Q: What are the two sequences?

A: The target, a cytoplasmic protein from Bacteroidota: MEDAPMPDEKVFMDILTMKMPFGKYRDTPLKKLPVSYLEWFARKGFPKGYIGILLQALYEIRINGISLPGDNKY

The starting nanobody: QVQLVETGGGLVQPGGSLKLSCAASGSIFSRSVVGWYRQAPGKQRELVATMIGASFILSEDSVKGRFTISRDNAKNTVYLQMNSLKPEDTAVYYCNAFRFSPGLQAYWGQGTQVTVSS

Computed backbone of the complex, before any changes:
């Protein structure tokens, strides 16, 4: 039996592992999306559904100066 | 209004240990992603360790095996145990917590200085 992750935990893990399902950056890992693309969504509105939740969360992570695992590659 | 306050920094010799604490003025850590960051002079702030939920912990390679993040939700406190300290670990260390509710709520501390020097 597996426990479901808490909502914040699942969102964070999905940001790390999922790819963009459509548009200009289809099949690009979400964590690799340009901030300018996320800013465009912030102005025009994020997509409806779970992908929109992930994109908004990723945008807010980026503008709050929070690093994702792997951002410090050396 | 929730505030994070780091303590436990100081001057330590190479090979030494320090334990940093991050105390919150309110109950925020139990449903938050928590992390420790550091910033050395002239460098960008970098993630040191993060803890997601009860069991998922990631550490940067440069500190893996030496630094351990933990939390005590009952005390509203997050810790960073730092062992085998090196001069390269010299930096200001910041704690952070964030969660989603419907937007991102993020909290940063003011930082504590760690200096590793002979």
């Amino acid at each position: 039996m597996e426990d479901a992750p808490m909502p914040d935990e699942k969102v964070f893990m999905d940001i790390l592992t999922m790819k963009m399902p459509f548009g200009k950056y289809r099949d690009t890992p979400l964590k690799k999306l340009p901030v300018s693309y996320l800013e465009w969504f912030a102005r025009k509105g994020f997509p409806k559904g779970y992908i929109g939740i992930l994109l908004q969360a990723l945008y807010e992570i980026r503008i709050n100066g929070i690093s994702l695992p792997g951002d410090n590659k050396y | 209004q929730v505030q994070l306050v780091e303590t436990g920094g100081g001057l330590v010799q190479p090979g030494g240990s320090l334990k940093l604490s991050c105390a919150a003025s309110g109950s925020i850590f139990s449903r938050s992603v928590v992390g420790w960051y550091r910033q050395a002079p002239g460098k960008q702030r970098e993630l040191v360790a993060t803890m997601i939920g009860a069991s998922f912990i990631l550490s940067e390679d440069s500190v893996k095996g030496r630094f351990t993040i933990s939390r005590d939700n009952a005390k509203n406190t997050v810790y960073l145990q730092m062992n085998s300290l090196k001069p390269e670990d010299t930096a200001v260390y910041y704690c952070n917590a964030f969660r989603f509710s419907p937007g991102l709520q993020a909290y940063w501390g003011q930082g504590t200085q760690v200096t590793v020097s002979s």

Q: Where is the site?

A: It spans two helical stretches of the target, Asp8 to Leu16 and Ala57 to Asn64, and a loop from Ile66 to Lys73. Numbering is sequential along each chain, including the nanobody. All structures and effects here are a model's predictions, plausible but unmeasured.

Q: The starting design, our reference for now, has no reliable pose, so its contacts are unknown. What do R99I and F100Y do in CDR3?

A: Predicted affinity is lower. The pose stays uncertain, leaving no contacts to explain why.

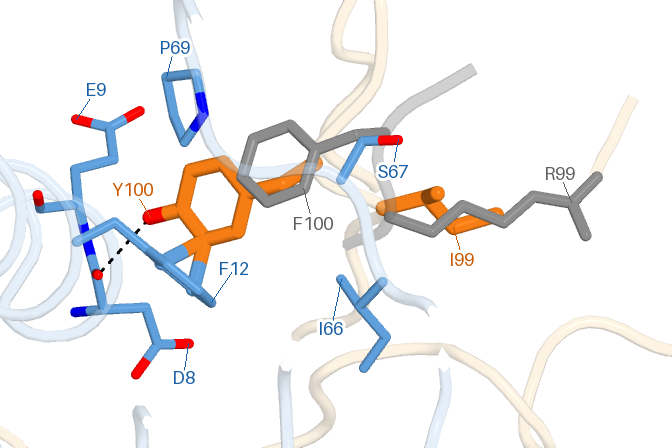
R99I and F100Y with target Asp8, Glu9 and Phe12, the old binder overlaid on the new pose (old side chains gray, new orange, target blue). Throughout, dashed lines are the polar contacts of just the one model drawn; the description keeps to bonds found in a majority of the models.

Q: And G103V, at another CDR3 position without known contacts?

A: Predicted affinity is about the same. There is still no dependable pose, and the reference stays.

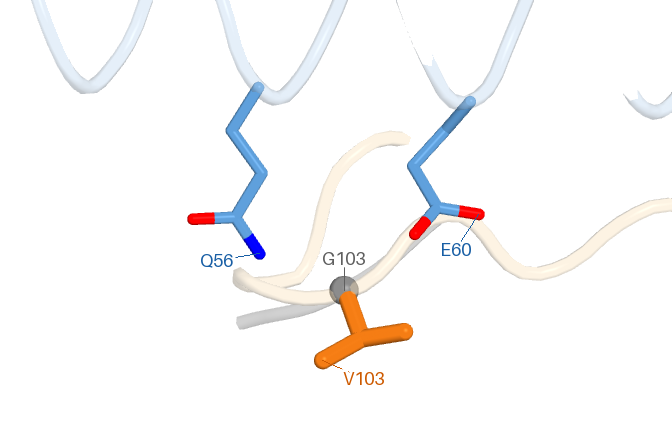
G103V with target Gln56 and Glu60.

Q: What about F56R and L58I in CDR2, where contacts are also unknown?

A: Predicted affinity is higher, and this becomes the reference. A credible pose appears: Arg56 forms a salt bridge with target Glu9 and lies against Met13, while Ile58 meets target Pro69. Charge pairing and hydrophobic contact may both help anchor it.

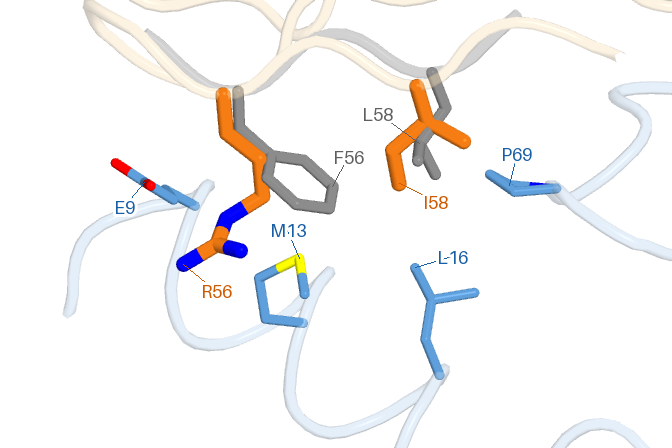
F56R and L58I with target Glu9, Met13 and Pro69.

Q: CDR2's Ile52 rests on target Glu9, Phe12 and Met13, and Arg99 grazes target Asp8. How do I52G and R99D fare?

A: Predicted affinity is much lower, with no reliable pose. Glycine removes a hydrophobic side chain and loosens the loop, while aspartate may repel Asp8. Either could be responsible.

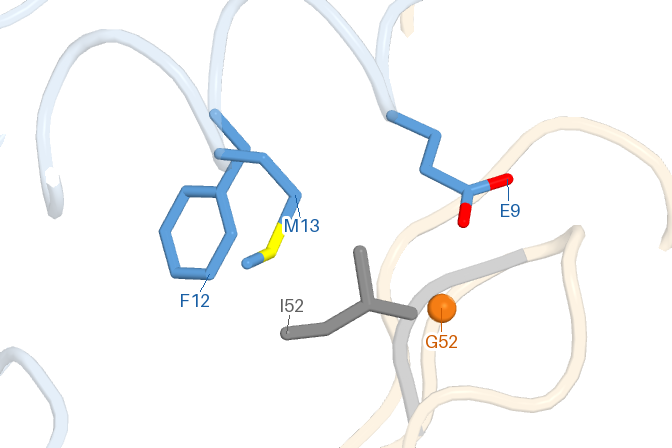
I52G, overlaid on the earlier pose, with target Glu9, Phe12 and Met13.

Q: Arg56 pairs with target Glu9. Phe100 contacts target Asp8, Val11, Phe12, Ala57 and Ile61, with a backbone hydrogen bond to Asp8. What follows from R56W and F100S?

A: The pair gives much lower predicted affinity and an uncertain pose. Tryptophan cannot make the salt bridge, and serine is probably too small and polar for the pocket between the helices.

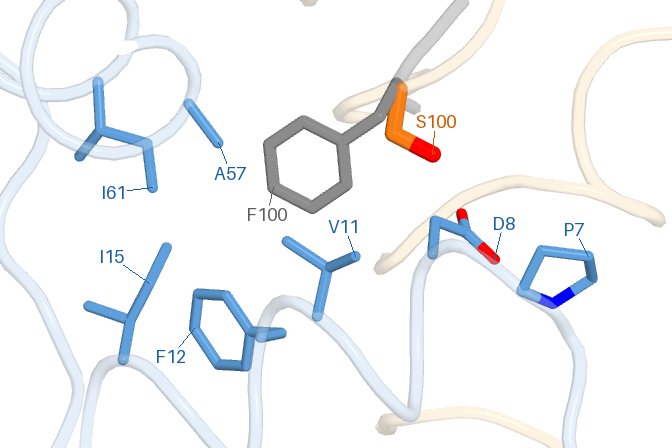
F100S with target Val11, Phe12, Ala57 and Ile61.

Q: Suppose Ile52, on the target's first helix, and Phe100, in that pocket, undergo I52L and F100Y?

A: Predicted affinity is lower. Leu52 keeps only target Phe12, though Arg56 adds packing against Glu9. Tyr100 loses the hydrogen bond and shifts to target Ala4, Pro7, Ala57 and Glu60. Its hydroxyl may suit the pocket poorly, but this step does not isolate it.

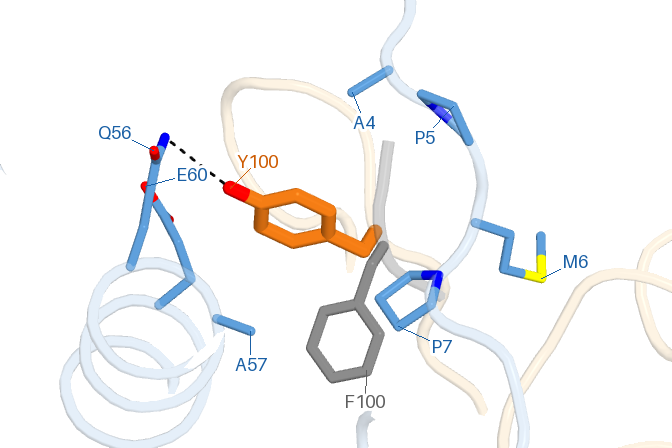
F100Y with target Ala4, Pro7, Ala57 and Glu60.

Q: Gly103 just brushes target Glu60. What if G103A accompanies F100N at the pocket?

A: Predicted affinity is far lower, and the pose becomes unreliable. A polar amide likely replaces the buried ring badly, though alanine may contribute.

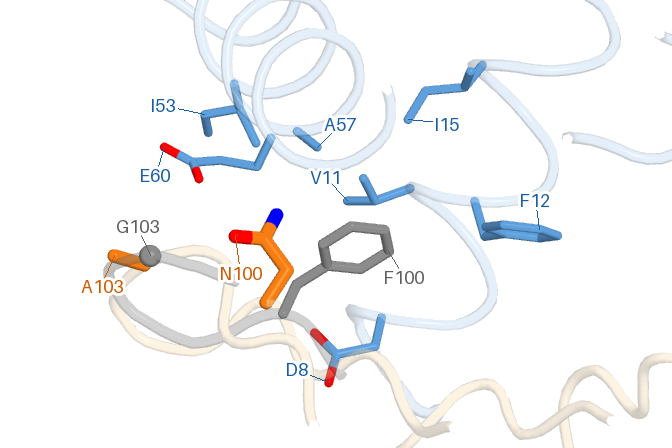
F100N and G103A with target Val11, Phe12 and Glu60.

Q: CDR3's Phe98 lies against target Phe12 and Ile66. What does F98D do alone?

A: It leaves predicted affinity much lower, with no trustworthy pose. Burying a charge against two hydrophobic residues is probably costly.

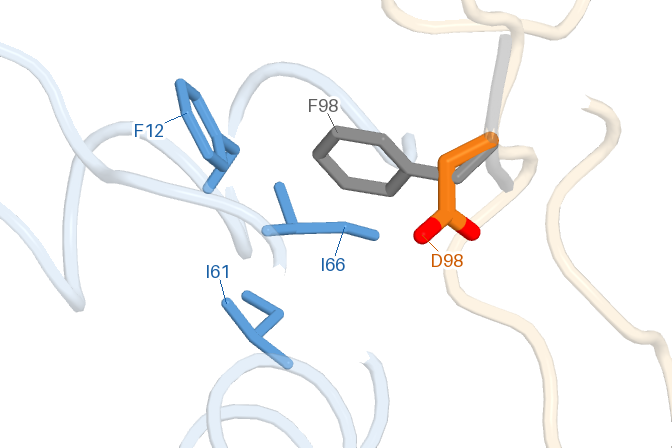
F98D, overlaid on the earlier pose, with target Phe12, Ile61 and Ile66.

Q: How about R99N and F100K, replacing the light touch on target Asp8 and the ring in the pocket?

A: Predicted affinity is lower, and the placement is uncertain. Despite the acids nearby, lysine's charge probably suits the largely nonpolar pocket poorly. Asparagine's share is unknown.

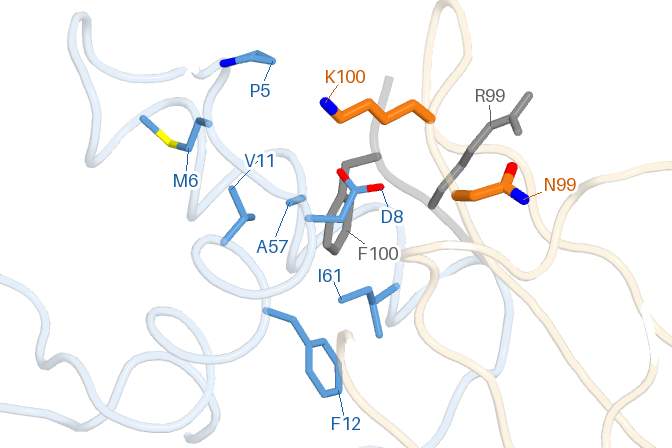
R99N and F100K, overlaid on the earlier pose, with target Asp8, Val11 and Phe12.

Q: And I52P, where isoleucine touches target Glu9, Phe12 and Met13?

A: Predicted affinity is much higher, making this the reference. Pro52 itself contacts only Phe12, but Ile58 gains target Met13, and the binder's Glu60 reaches target Pro69. Proline may stiffen CDR2 in a shape that seats its neighbors better.

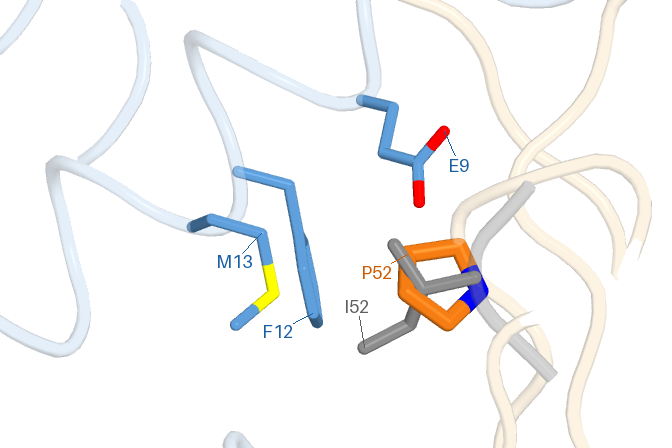
I52P with target Glu9, Phe12 and Met13.

Q: In CDR3, Leu104 contacts target Glu60, Ile61 and Asn64, its backbone hydrogen-bonding to Glu60. Ala106 skims target Asn64 and Ile66. What comes of L104N and A106W?

A: The result is far lower predicted affinity. Asn104 retains only packing on target Glu60. Trp106 meets target Glu60, Asn64 and Ile66, and binder Val33 gains target Asp8. The added contacts apparently cannot replace leucine's, or tryptophan's bulk displaces the loop.

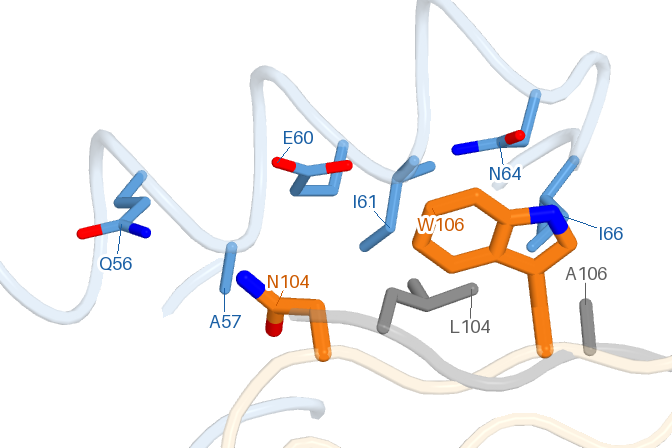
L104N and A106W with target Glu60, Ile61, Asn64 and Ile66.

Q: Ile58 sits on target Met13 and Pro69, and Leu104 on the helix around Ile61. What about I58L with L104I?

A: Predicted affinity is lower. Both keep all their partners, so the contacts do not explain it. Side-chain branching may affect the fit.

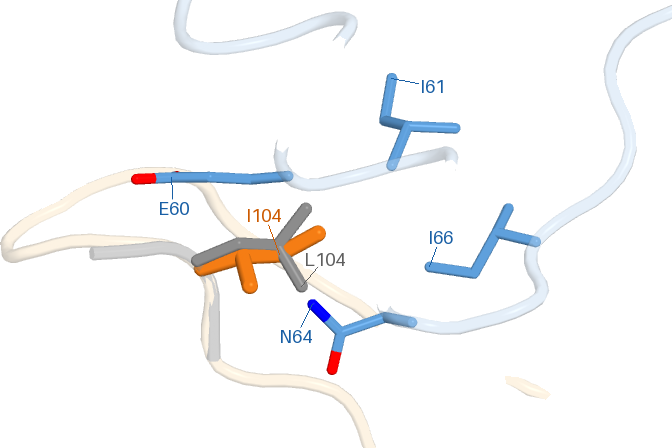
L104I with target Glu60, Ile61 and Asn64.

Q: Phe98 now touches target Phe12, Ile61 and Ile66. How does F98I do alongside I58V, at the contact with Met13 and Pro69?

A: Together they give lower predicted affinity. Val58 keeps both partners and Val33 gains target Asp8, but Ile98 holds only Phe12. Branching near the backbone may keep it from reaching Ile66, or valine may pack less fully.

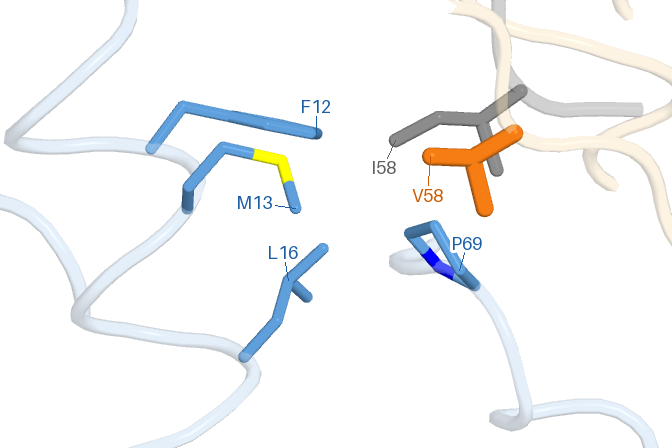
I58V with target Met13 and Pro69.

Q: CDR1's Ser32 has no stable contact. What if S32G joins F98L, replacing the same ring on target Phe12, Ile61 and Ile66?

A: Predicted affinity is higher, and both mutations enter the reference. Leu98 keeps Phe12 and Ile66, and Gly32 grazes target Asp8. Arg99 forms a salt bridge with Asp8, Val33 packs against it, and Pro52 gains target Met13, while Leu104 loses target Asn64. The smaller residues may let the binder settle closer to the first helix, though neither can be credited alone.

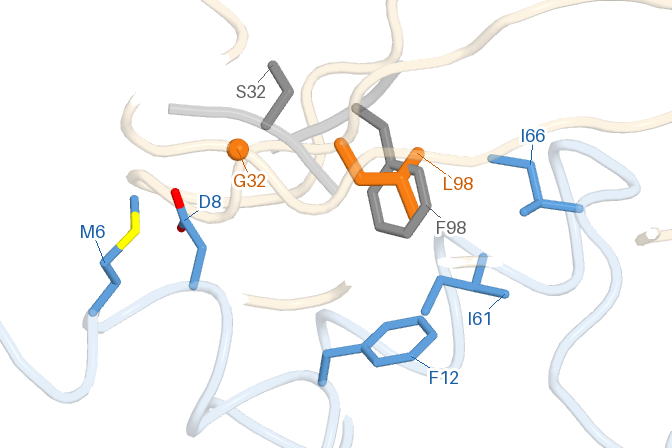
S32G and F98L with target Asp8, Phe12 and Ile66.

Q: CDR1's Arg31 touches target Met6, while CDR3's Pro102 has no lasting contact. What do R31M and P102G bring?

A: They bring higher predicted affinity and are carried forward. Neither new residue steadily touches the target, so contacts offer no explanation. Glycine might let CDR3 relax.

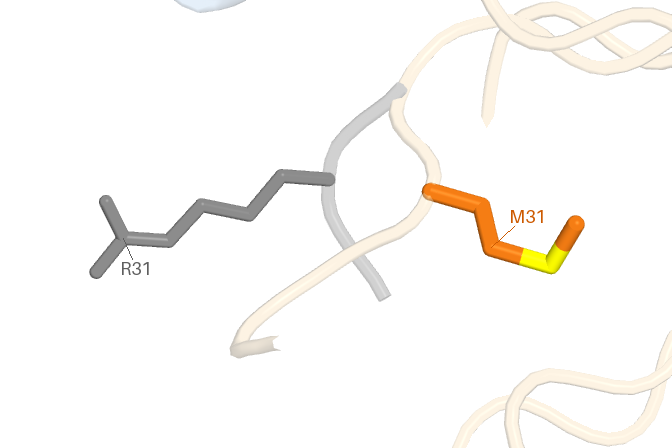
R31M, with the old binder overlaid on the new pose and no target residue close enough to draw.

Q: Gly32 brushes target Asp8, and CDR2's Gly53 brushes target Glu9. What happens with G32Q and G53D?

A: Predicted affinity is lower. Gln32 still only grazes Asp8, while Asp53 presses against Glu9, which Pro52 stops touching. Repulsion between the acids is a plausible cause.

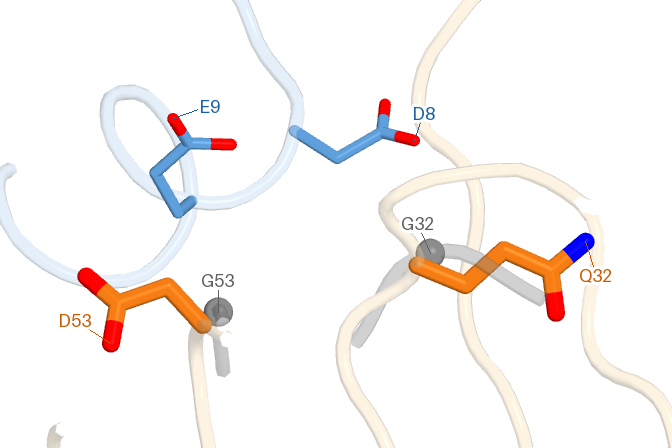
G32Q and G53D with target Asp8 and Glu9.

Q: Beside Gly32 and its light contact with target Asp8, Val33 rests on target Asp8 and Phe12. What about G32Y and V33L?

A: This step gives lower predicted affinity. Tyr32 finds no stable partner, and Leu33 keeps valine's. Leu104 regains target Asn64, but Pro52 loses target Met13 and Leu98 loses Phe12. Extra bulk probably pushes the binder off the first helix.

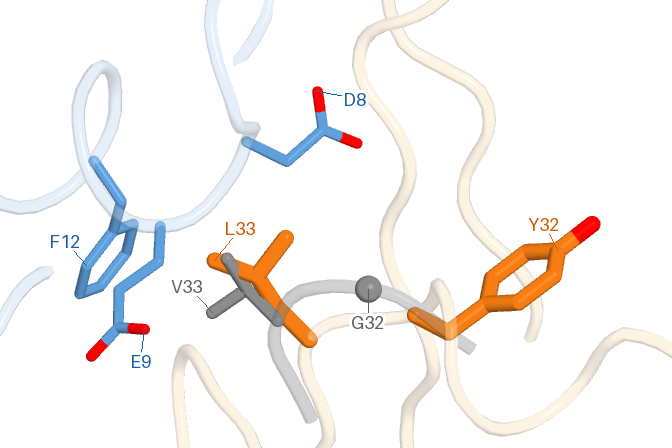
G32Y and V33L with target Asp8, Glu9 and Phe12.

Q: Which design is best overall?

A: The one carrying R31M, S32G, I52P, F56R, L58I, F98L and P102G. It has a confidently modelled interface and much higher predicted affinity than the start.

Its sequence: QVQLVETGGGLVQPGGSLKLSCAASGSIFSMGVVGWYRQAPGKQRELVATMPGASRIISEDSVKGRFTISRDNAKNTVYLQMNSLKPEDTAVYYCNALRFSGGLQAYWGQGTQVTVSS

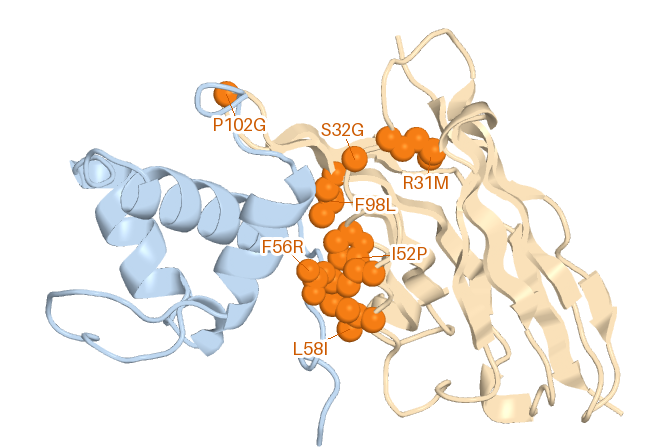
The final complex, with the target pale blue, the binder pale orange and the mutated side chains as orange spheres.

Q: What does this target want from a binder?

A: The predictions favor hydrophobic cover for target Phe12, supplied by binder Val33, Thr50, Pro52, Leu98 and Phe100. They favor a plain aromatic ring at binder position 100, between the helices, leucine at 104 against target Ile61, and isoleucine at 58 across target Met13 and Pro69. Proline at 52 gives the clearest single-mutation gain.

At the rim, binder Arg56 and Arg99 pair with target Glu9 and Asp8. The framework, never varied here, holds the target's loop: Tyr37 meets Ile66 and Ser67, Leu47 meets Pro69, and binder Glu46 and Glu60 hydrogen-bond to Asn72 and Gly70, respectively.

The predictions disfavor aspartate at binder position 98. Less firmly, because those mutations come in pairs, they disfavor polar residues at 100 and 104, acids facing target Asp8 or Glu9, and added bulk at 32, 33 or 106.